# Mutating a minibinder against a putative pterin-4-alpha-carbinolamine dehydratase

The target was a putative pterin-4-alpha-carbinolamine dehydratase from Alphaproteobacteria.

Target sequence: MIFSGKKCVPCDGGLLPLTKNEAESFMENIPGWDLSSDGDKISRRFEFNDFVASLEFVNCLGSLAEEEGHHPDISFGWGYARVEFITHAINGLHENDFIMAFKTNMLFKEG

Starting binder sequence: GKSYEEMKKLFIEMLEEILKKAENGESVIEIESFYLNKKGEIWIRFGKVSREEMIKKIKEKLKELQ

All structures and binding effects described here were computed, and none was measured.

## Ile44Thr

Ile44Thr, in the binder's second strand, gave a large predicted loss against the starting sequence. Ile44 had rested against target Phe76 while its backbone hydrogen-bonded to that of target Ile74. The mutant could not be placed reliably on the target. Threonine keeps the beta-branching that suits a strand but is smaller and polar, which suggested that this position needed hydrophobic bulk. The starting design remained the parent sequence.

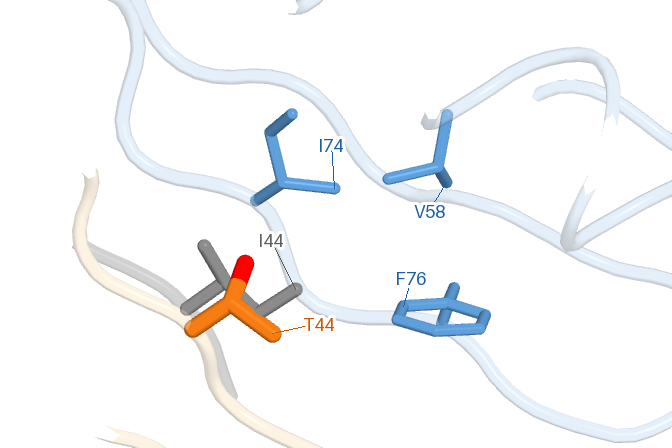
Ile44Thr is shown with the old side chain in gray, the new one in orange, and target Val58, Ile74 and Phe76 in blue. Here and below, any dashes link polar atoms that lie close in one sampled model; the text goes by what most predictions agree on, which may be fewer bonds.

## Met7His and Glu41Tyr

The mutant combining Met7His in the first helix with Glu41Tyr in the second strand was far inferior by the score. Binder Met7 had lain against target Phe51 and Gly77, whereas binder Glu41 only grazed target Phe76 and Tyr80. No dependable binding geometry emerged for the mutant. A rigid, polar histidine may have been a poor substitute for flexible methionine on that nonpolar surface, but the tyrosine could also have been responsible. Both mutations were dropped.

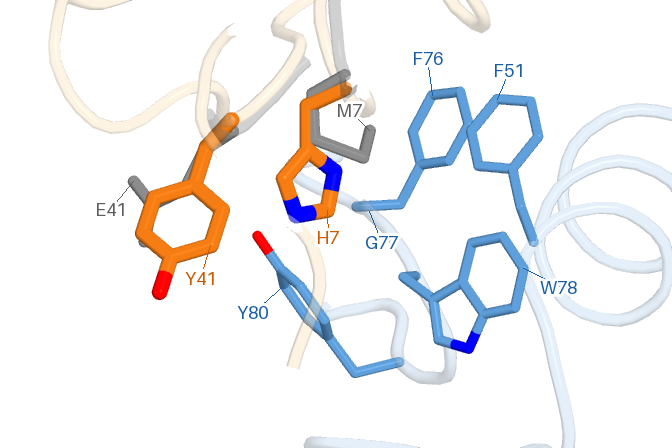
Met7His and Glu41Tyr are laid onto the earlier design's pose, beside target Phe51, Phe76, Gly77, Trp78 and Tyr80.

## Gly40Pro

With Gly40Pro, in the second strand, predicted affinity was lower. Gly40 had made only glancing contact with target Phe76 and Tyr80, yet the mutant's position on the target was uncertain. Proline restricts the backbone and lacks an amide hydrogen, so it may have distorted the strand that paired with the target. Glycine was retained.

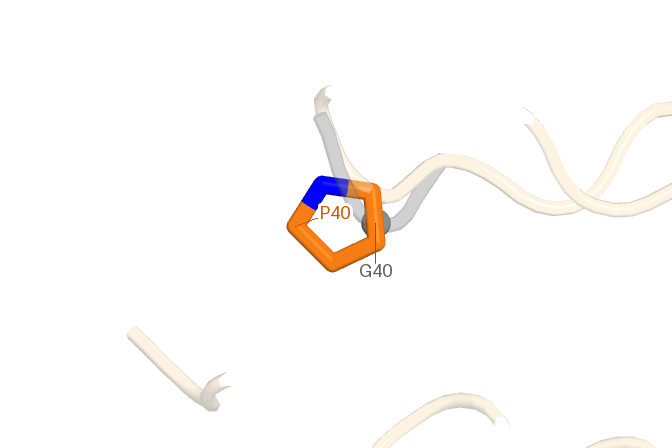
Gly40Pro is shown with no target residue near enough to be drawn.

## Lys2Pro

Lys2Pro, in the binder's N-terminal loop, was expected to enhance affinity. Both the lysine and the proline leaned on target Trp78, so the partner did not change. Proline's compact ring often stacks well against an aromatic face, and it may have held this contact at less cost in flexibility than a long, charged lysine. The mutant became the parent sequence.

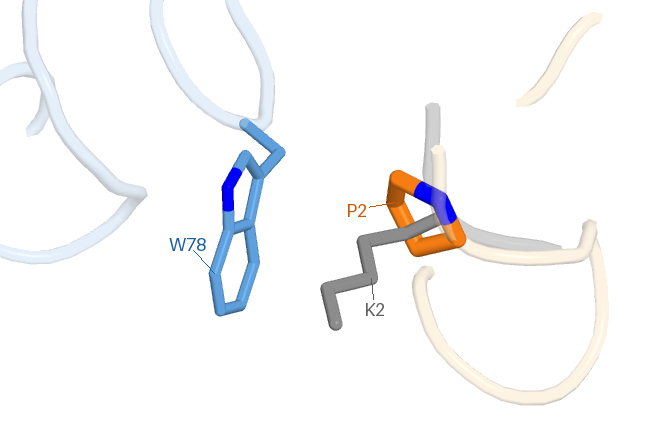
Lys2Pro is shown next to target Trp78.

## Trp43Asn

The second-strand mutation Trp43Asn produced a predicted gain. Tryptophan had simply sat against target Ser75, while asparagine kept that contact and added a hydrogen bond to the serine. A small amide was plausibly a better partner for this polar residue than a bulky indole. Asn43 was carried forward.

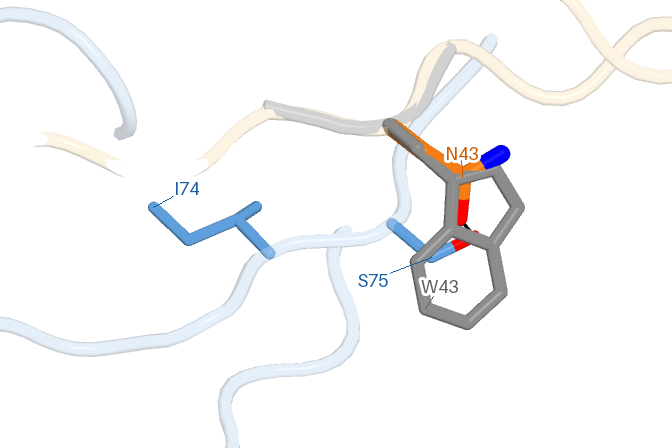
Trp43Asn appears with target Ile74 and Ser75.

## Ile42Leu

Predicted affinity was much lower with Ile42Leu, also in the second strand. Ile42 had pressed against target Phe51 and Phe76 and formed a backbone hydrogen bond with Phe76. With leucine, the complex was no longer modelled with confidence. The two side chains match in size and are similarly hydrophobic, so shape was the likely issue: isoleucine branches at the beta carbon, which favors a strand and places its methyl groups differently. The parent sequence was unchanged.

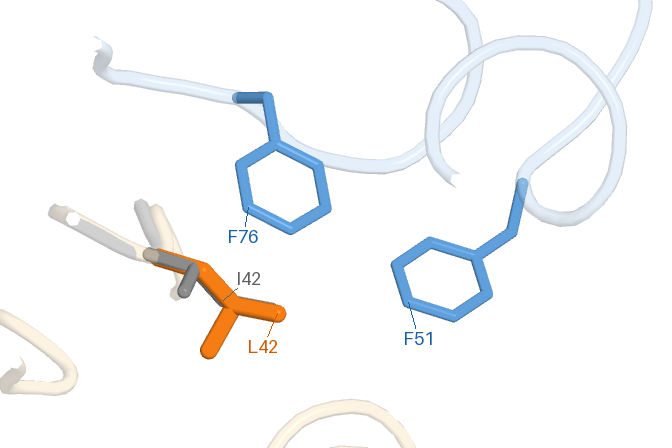
Ile42Leu is shown beside target Phe51 and Phe76.

## Met7Ile, Glu30Asn, Ile44Met and Gly47Asn

Together, Met7Ile, Glu30Asn, Ile44Met and Gly47Asn were expected to reduce affinity greatly. In the parent sequence, Met7 contacted target Phe51 and Gly77, and Ile44 contacted target Ile74 and Phe76. In the binder's loops, Glu30 sat near the like charge of target Glu66, and Gly47 brushed target His71.

The mutant had no trustworthy placement from which to read new contacts. Reshaping two hydrophobic contact residues may have outweighed any relief of charge repulsion, although no single mutation could be blamed. None was kept.

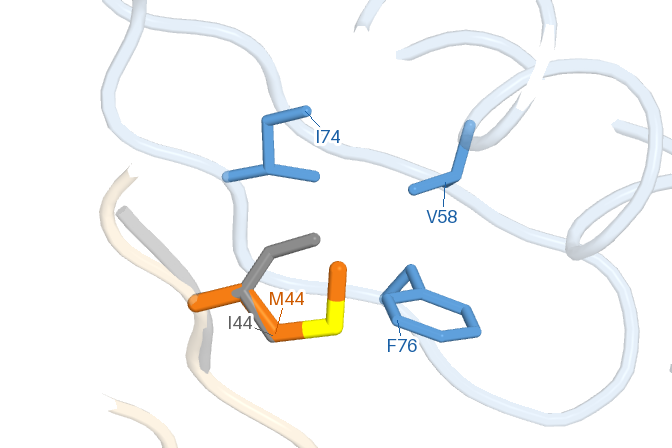
Ile44Met is shown with target Val58, Ile74 and Phe76.

## Ile42Phe

Ile42Phe was far inferior to the parent sequence by the score. Phenylalanine preserved the contacts with target Phe51 and Phe76, including the backbone hydrogen bond. Elsewhere, binder Glu41 gained packing and a hydrogen bond with target Tyr80, while binder Met14 lost touch with target Leu55.

The larger ring may have shifted the binder's seating. Since leucine had also fared badly without adding volume, loss of isoleucine's beta-branched shape was the more general inference. Ile42 stayed.

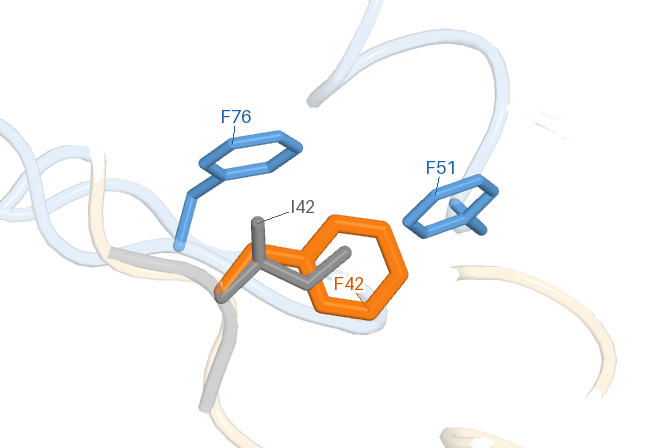
Ile42Phe appears alongside target Phe51 and Phe76.

## Pro2Lys, Ser27Pro, Ile29Tyr and Asn43Trp

Combining the reversions Pro2Lys and Asn43Trp with the loop mutations Ser27Pro and Ile29Tyr led to a large predicted loss. Binder Lys2 still met target Trp78, but binder Trp43 lacked the hydrogen bond to target Ser75. Binder Tyr29 kept isoleucine's contacts with target Asn59 and Gly62 and added a hydrogen bond to Asn59. Binder position 27 had no lasting contact in either form.

Undoing two favorable mutations probably contributed, though the share of the loop mutations could not be separated. The mutant was discarded.

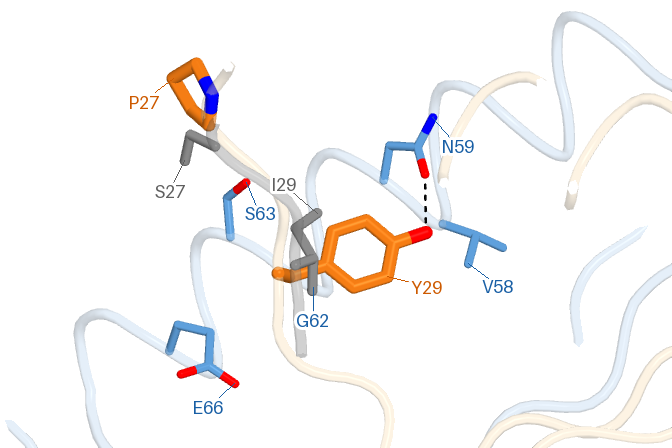
Ile29Tyr and Ser27Pro are shown with target Val58, Asn59, Gly62, Ser63 and Glu66.

## Glu30Phe, Phe46Ala, Lys48Pro and Val49Ile

The mutant carrying Glu30Phe, Phe46Ala, Lys48Pro and Val49Ile was superior by the score. Binder Phe30 lay against target Glu66, replacing a close approach of two negative charges. In the second strand, Phe46 had reached target Val58, Gly62, His71, Pro72 and Ile74. Alanine touched only His71 and Pro72, but formed a new backbone hydrogen bond with Pro72. In the following loop, Pro48 met target His71 where lysine had had no stable partner, and position 49 stayed out of contact.

Elsewhere, binder Met14 gained contact with target Phe76, and binder Glu41 hydrogen-bonded to target Tyr80. Binder Ile29 exchanged target Asn59 for Val58, and binder Asn43 lost its packing against target Ser75. Reduced repulsion and longer strand pairing were both plausible causes, but neither was isolated. All four mutations entered the parent sequence.

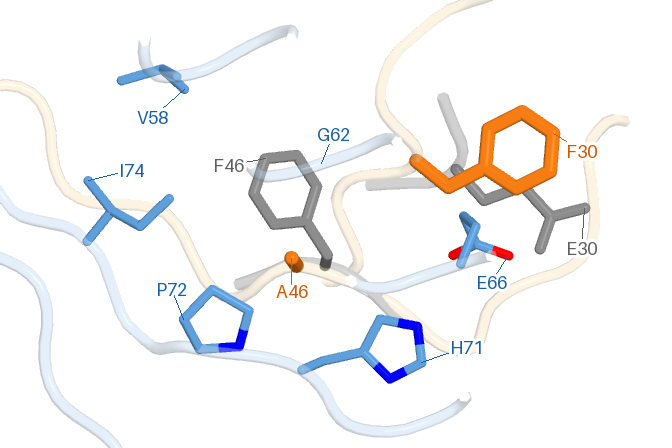
Phe46Ala and Glu30Phe appear with target Val58, Gly62, Glu66, His71, Pro72 and Ile74.

## Ile29Leu and Glu53Lys

Ile29Leu in a loop and Glu53Lys in the second helix together gave higher predicted affinity. Binder Ile29 had sat against target Val58 and Gly62, whereas leucine only skimmed these and Asn59. Binder position 53 made no persistent contact before or after, and binder Ala46 lost its contact with target His71. The contacts did not explain the gain. Both mutations were carried forward.

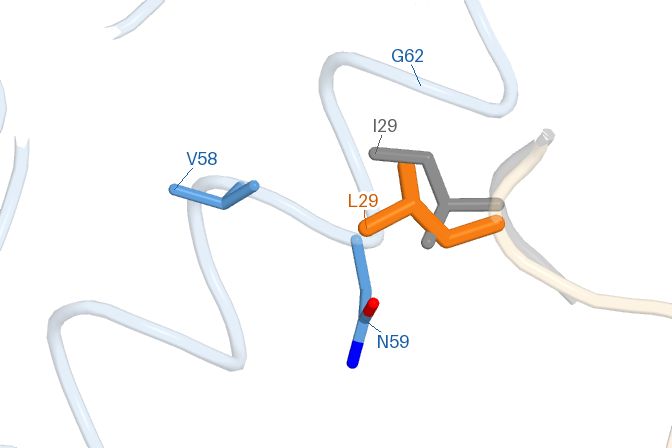
Ile29Leu is shown near target Val58, Asn59 and Gly62.

## Met7Arg, Glu17Arg, Ile42Phe and Ala46Phe

For Met7Arg, Glu17Arg, Ile42Phe and Ala46Phe in combination, the predicted loss was large. In the parent sequence, Met7 touched target Phe51, Ile42 engaged target Phe51 and Phe76, and Ala46 paired with target Pro72. Glu17, in the binder's first helix, had no regular partner.

The mutant's binding mode was unresolved. Ile42Phe had been very unfavorable alone and may have sufficed here, while a charged arginine beside target Phe51 could have added a penalty. The set was rejected.

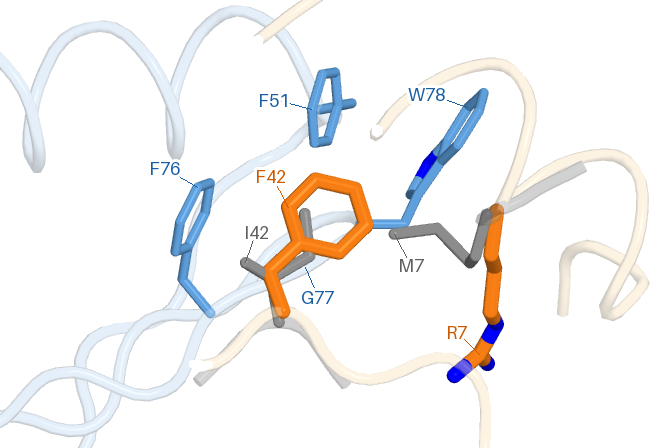
Ile42Phe and Met7Arg are shown with target Phe51, Phe76, Gly77 and Trp78.

## Ser27Pro

Ser27Pro alone left predicted affinity about the same. Neither residue at this loop position made sustained contact with the target. This suggested that the proline had not driven the loss in the earlier combination, although the surrounding sequence now differed. Serine was retained.

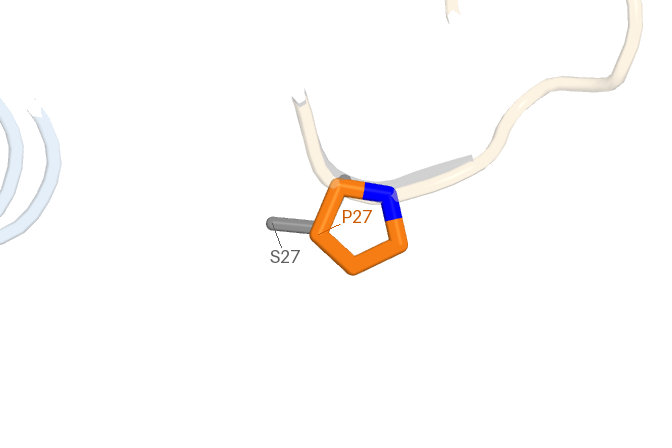
Ser27Pro appears without target residues, none being close enough to draw.

## Lys39Glu

The loop mutant Lys39Glu was roughly level with the parent sequence by the score. Neither side chain engaged the target consistently, which probably explained why reversing the charge mattered little. Binder Glu41 gained packing against target Tyr80 without evident benefit. The mutation was not adopted.

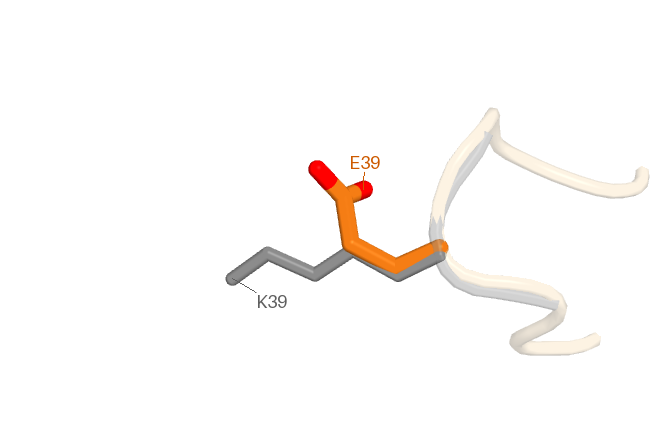
Lys39Glu is shown with no target residue within drawing range.

## Ile31Met and Ala46Val

Ile31Met with Ala46Val was expected to enhance affinity. Binder Val46 kept alanine's contact and backbone hydrogen bond with target Pro72 and also reached target His71 and Ile74. Binder loop position 31 had no stable contact as either residue.

Valine suits a strand and may have filled more space than alanine while allowing the backbone pairing that phenylalanine had lacked. A contribution from Met31 could not be excluded. The double mutant became the parent sequence.

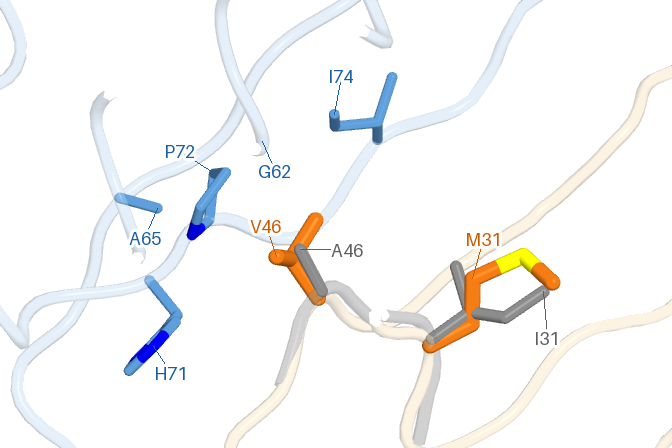
Ala46Val and Ile31Met are shown with target Gly62, Ala65, His71, Pro72 and Ile74.

## Arg45Leu

Arg45Leu, in the second strand, was inferior by the score. Arg45 had lain along target Asp73 and formed a salt bridge with it. Leucine made only marginal contact with target Pro72 and Asp73, and binder Leu10 lost its contact with target Trp78. Removing the aspartate's charge partner was the likeliest cause, and arginine was kept.

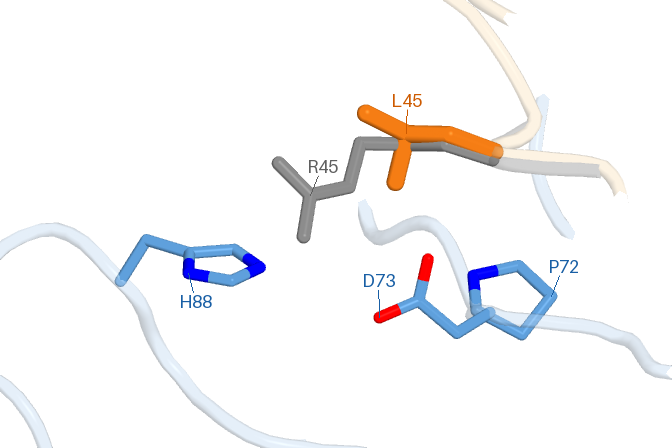
Arg45Leu appears beside target Pro72, Asp73 and His88.

## Final sequence and the target's preferences

The best design was the one produced by Ile31Met and Ala46Val, with predicted affinity far higher than at the start. Overall it carried Lys2Pro, Ile29Leu, Glu30Phe, Ile31Met, Trp43Asn, Phe46Val, Lys48Pro, Val49Ile and Glu53Lys, and its interface was modelled with confidence.

Final binder sequence: GPSYEEMKKLFIEMLEEILKKAENGESVLFMESFYLNKKGEINIRVGPISREKMIKKIKEKLKELQ

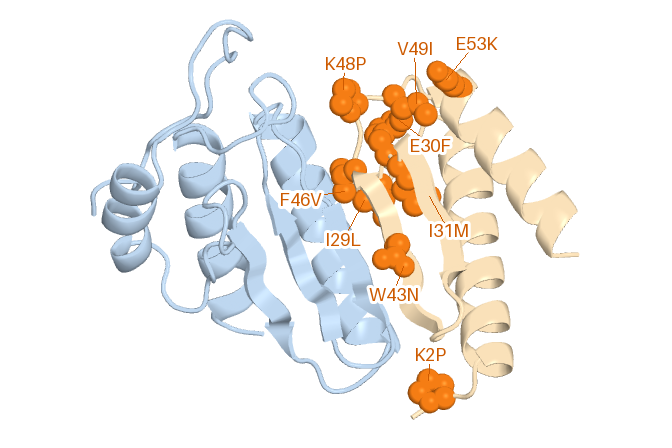
The whole final complex is shown with the target in pale blue, the binder in pale orange, and side chains that differ from the start as orange spheres.

The predictions favored a binder strand whose backbone paired with target Phe76, Ile74 and Pro72 through positions 42, 44 and 46. Beta-branched hydrophobic residues suited these sites: isoleucine at 42 and 44 and, on less direct evidence, valine at 46. The intervening positions favored polar partners, with Asn43 hydrogen-bonding to target Ser75 and Arg45 forming a salt bridge with target Asp73.

Around the strand, the favored design covered target Phe51, Leu55, Phe76 and Trp78 with the binder's nonpolar Pro2, Met7, Leu10 and Met14, though the last two were never varied. Binder Leu29, Phe30 and Pro48 met target Val58, Glu66 and His71, respectively, but were supported only in combinations.

The predictions argued against proline at binder position 40, leucine or phenylalanine at 42, tryptophan at 43, threonine at 44 and leucine at 45. More tentatively, they disfavored replacing binder Met7 or leaving a negative charge beside target Glu66.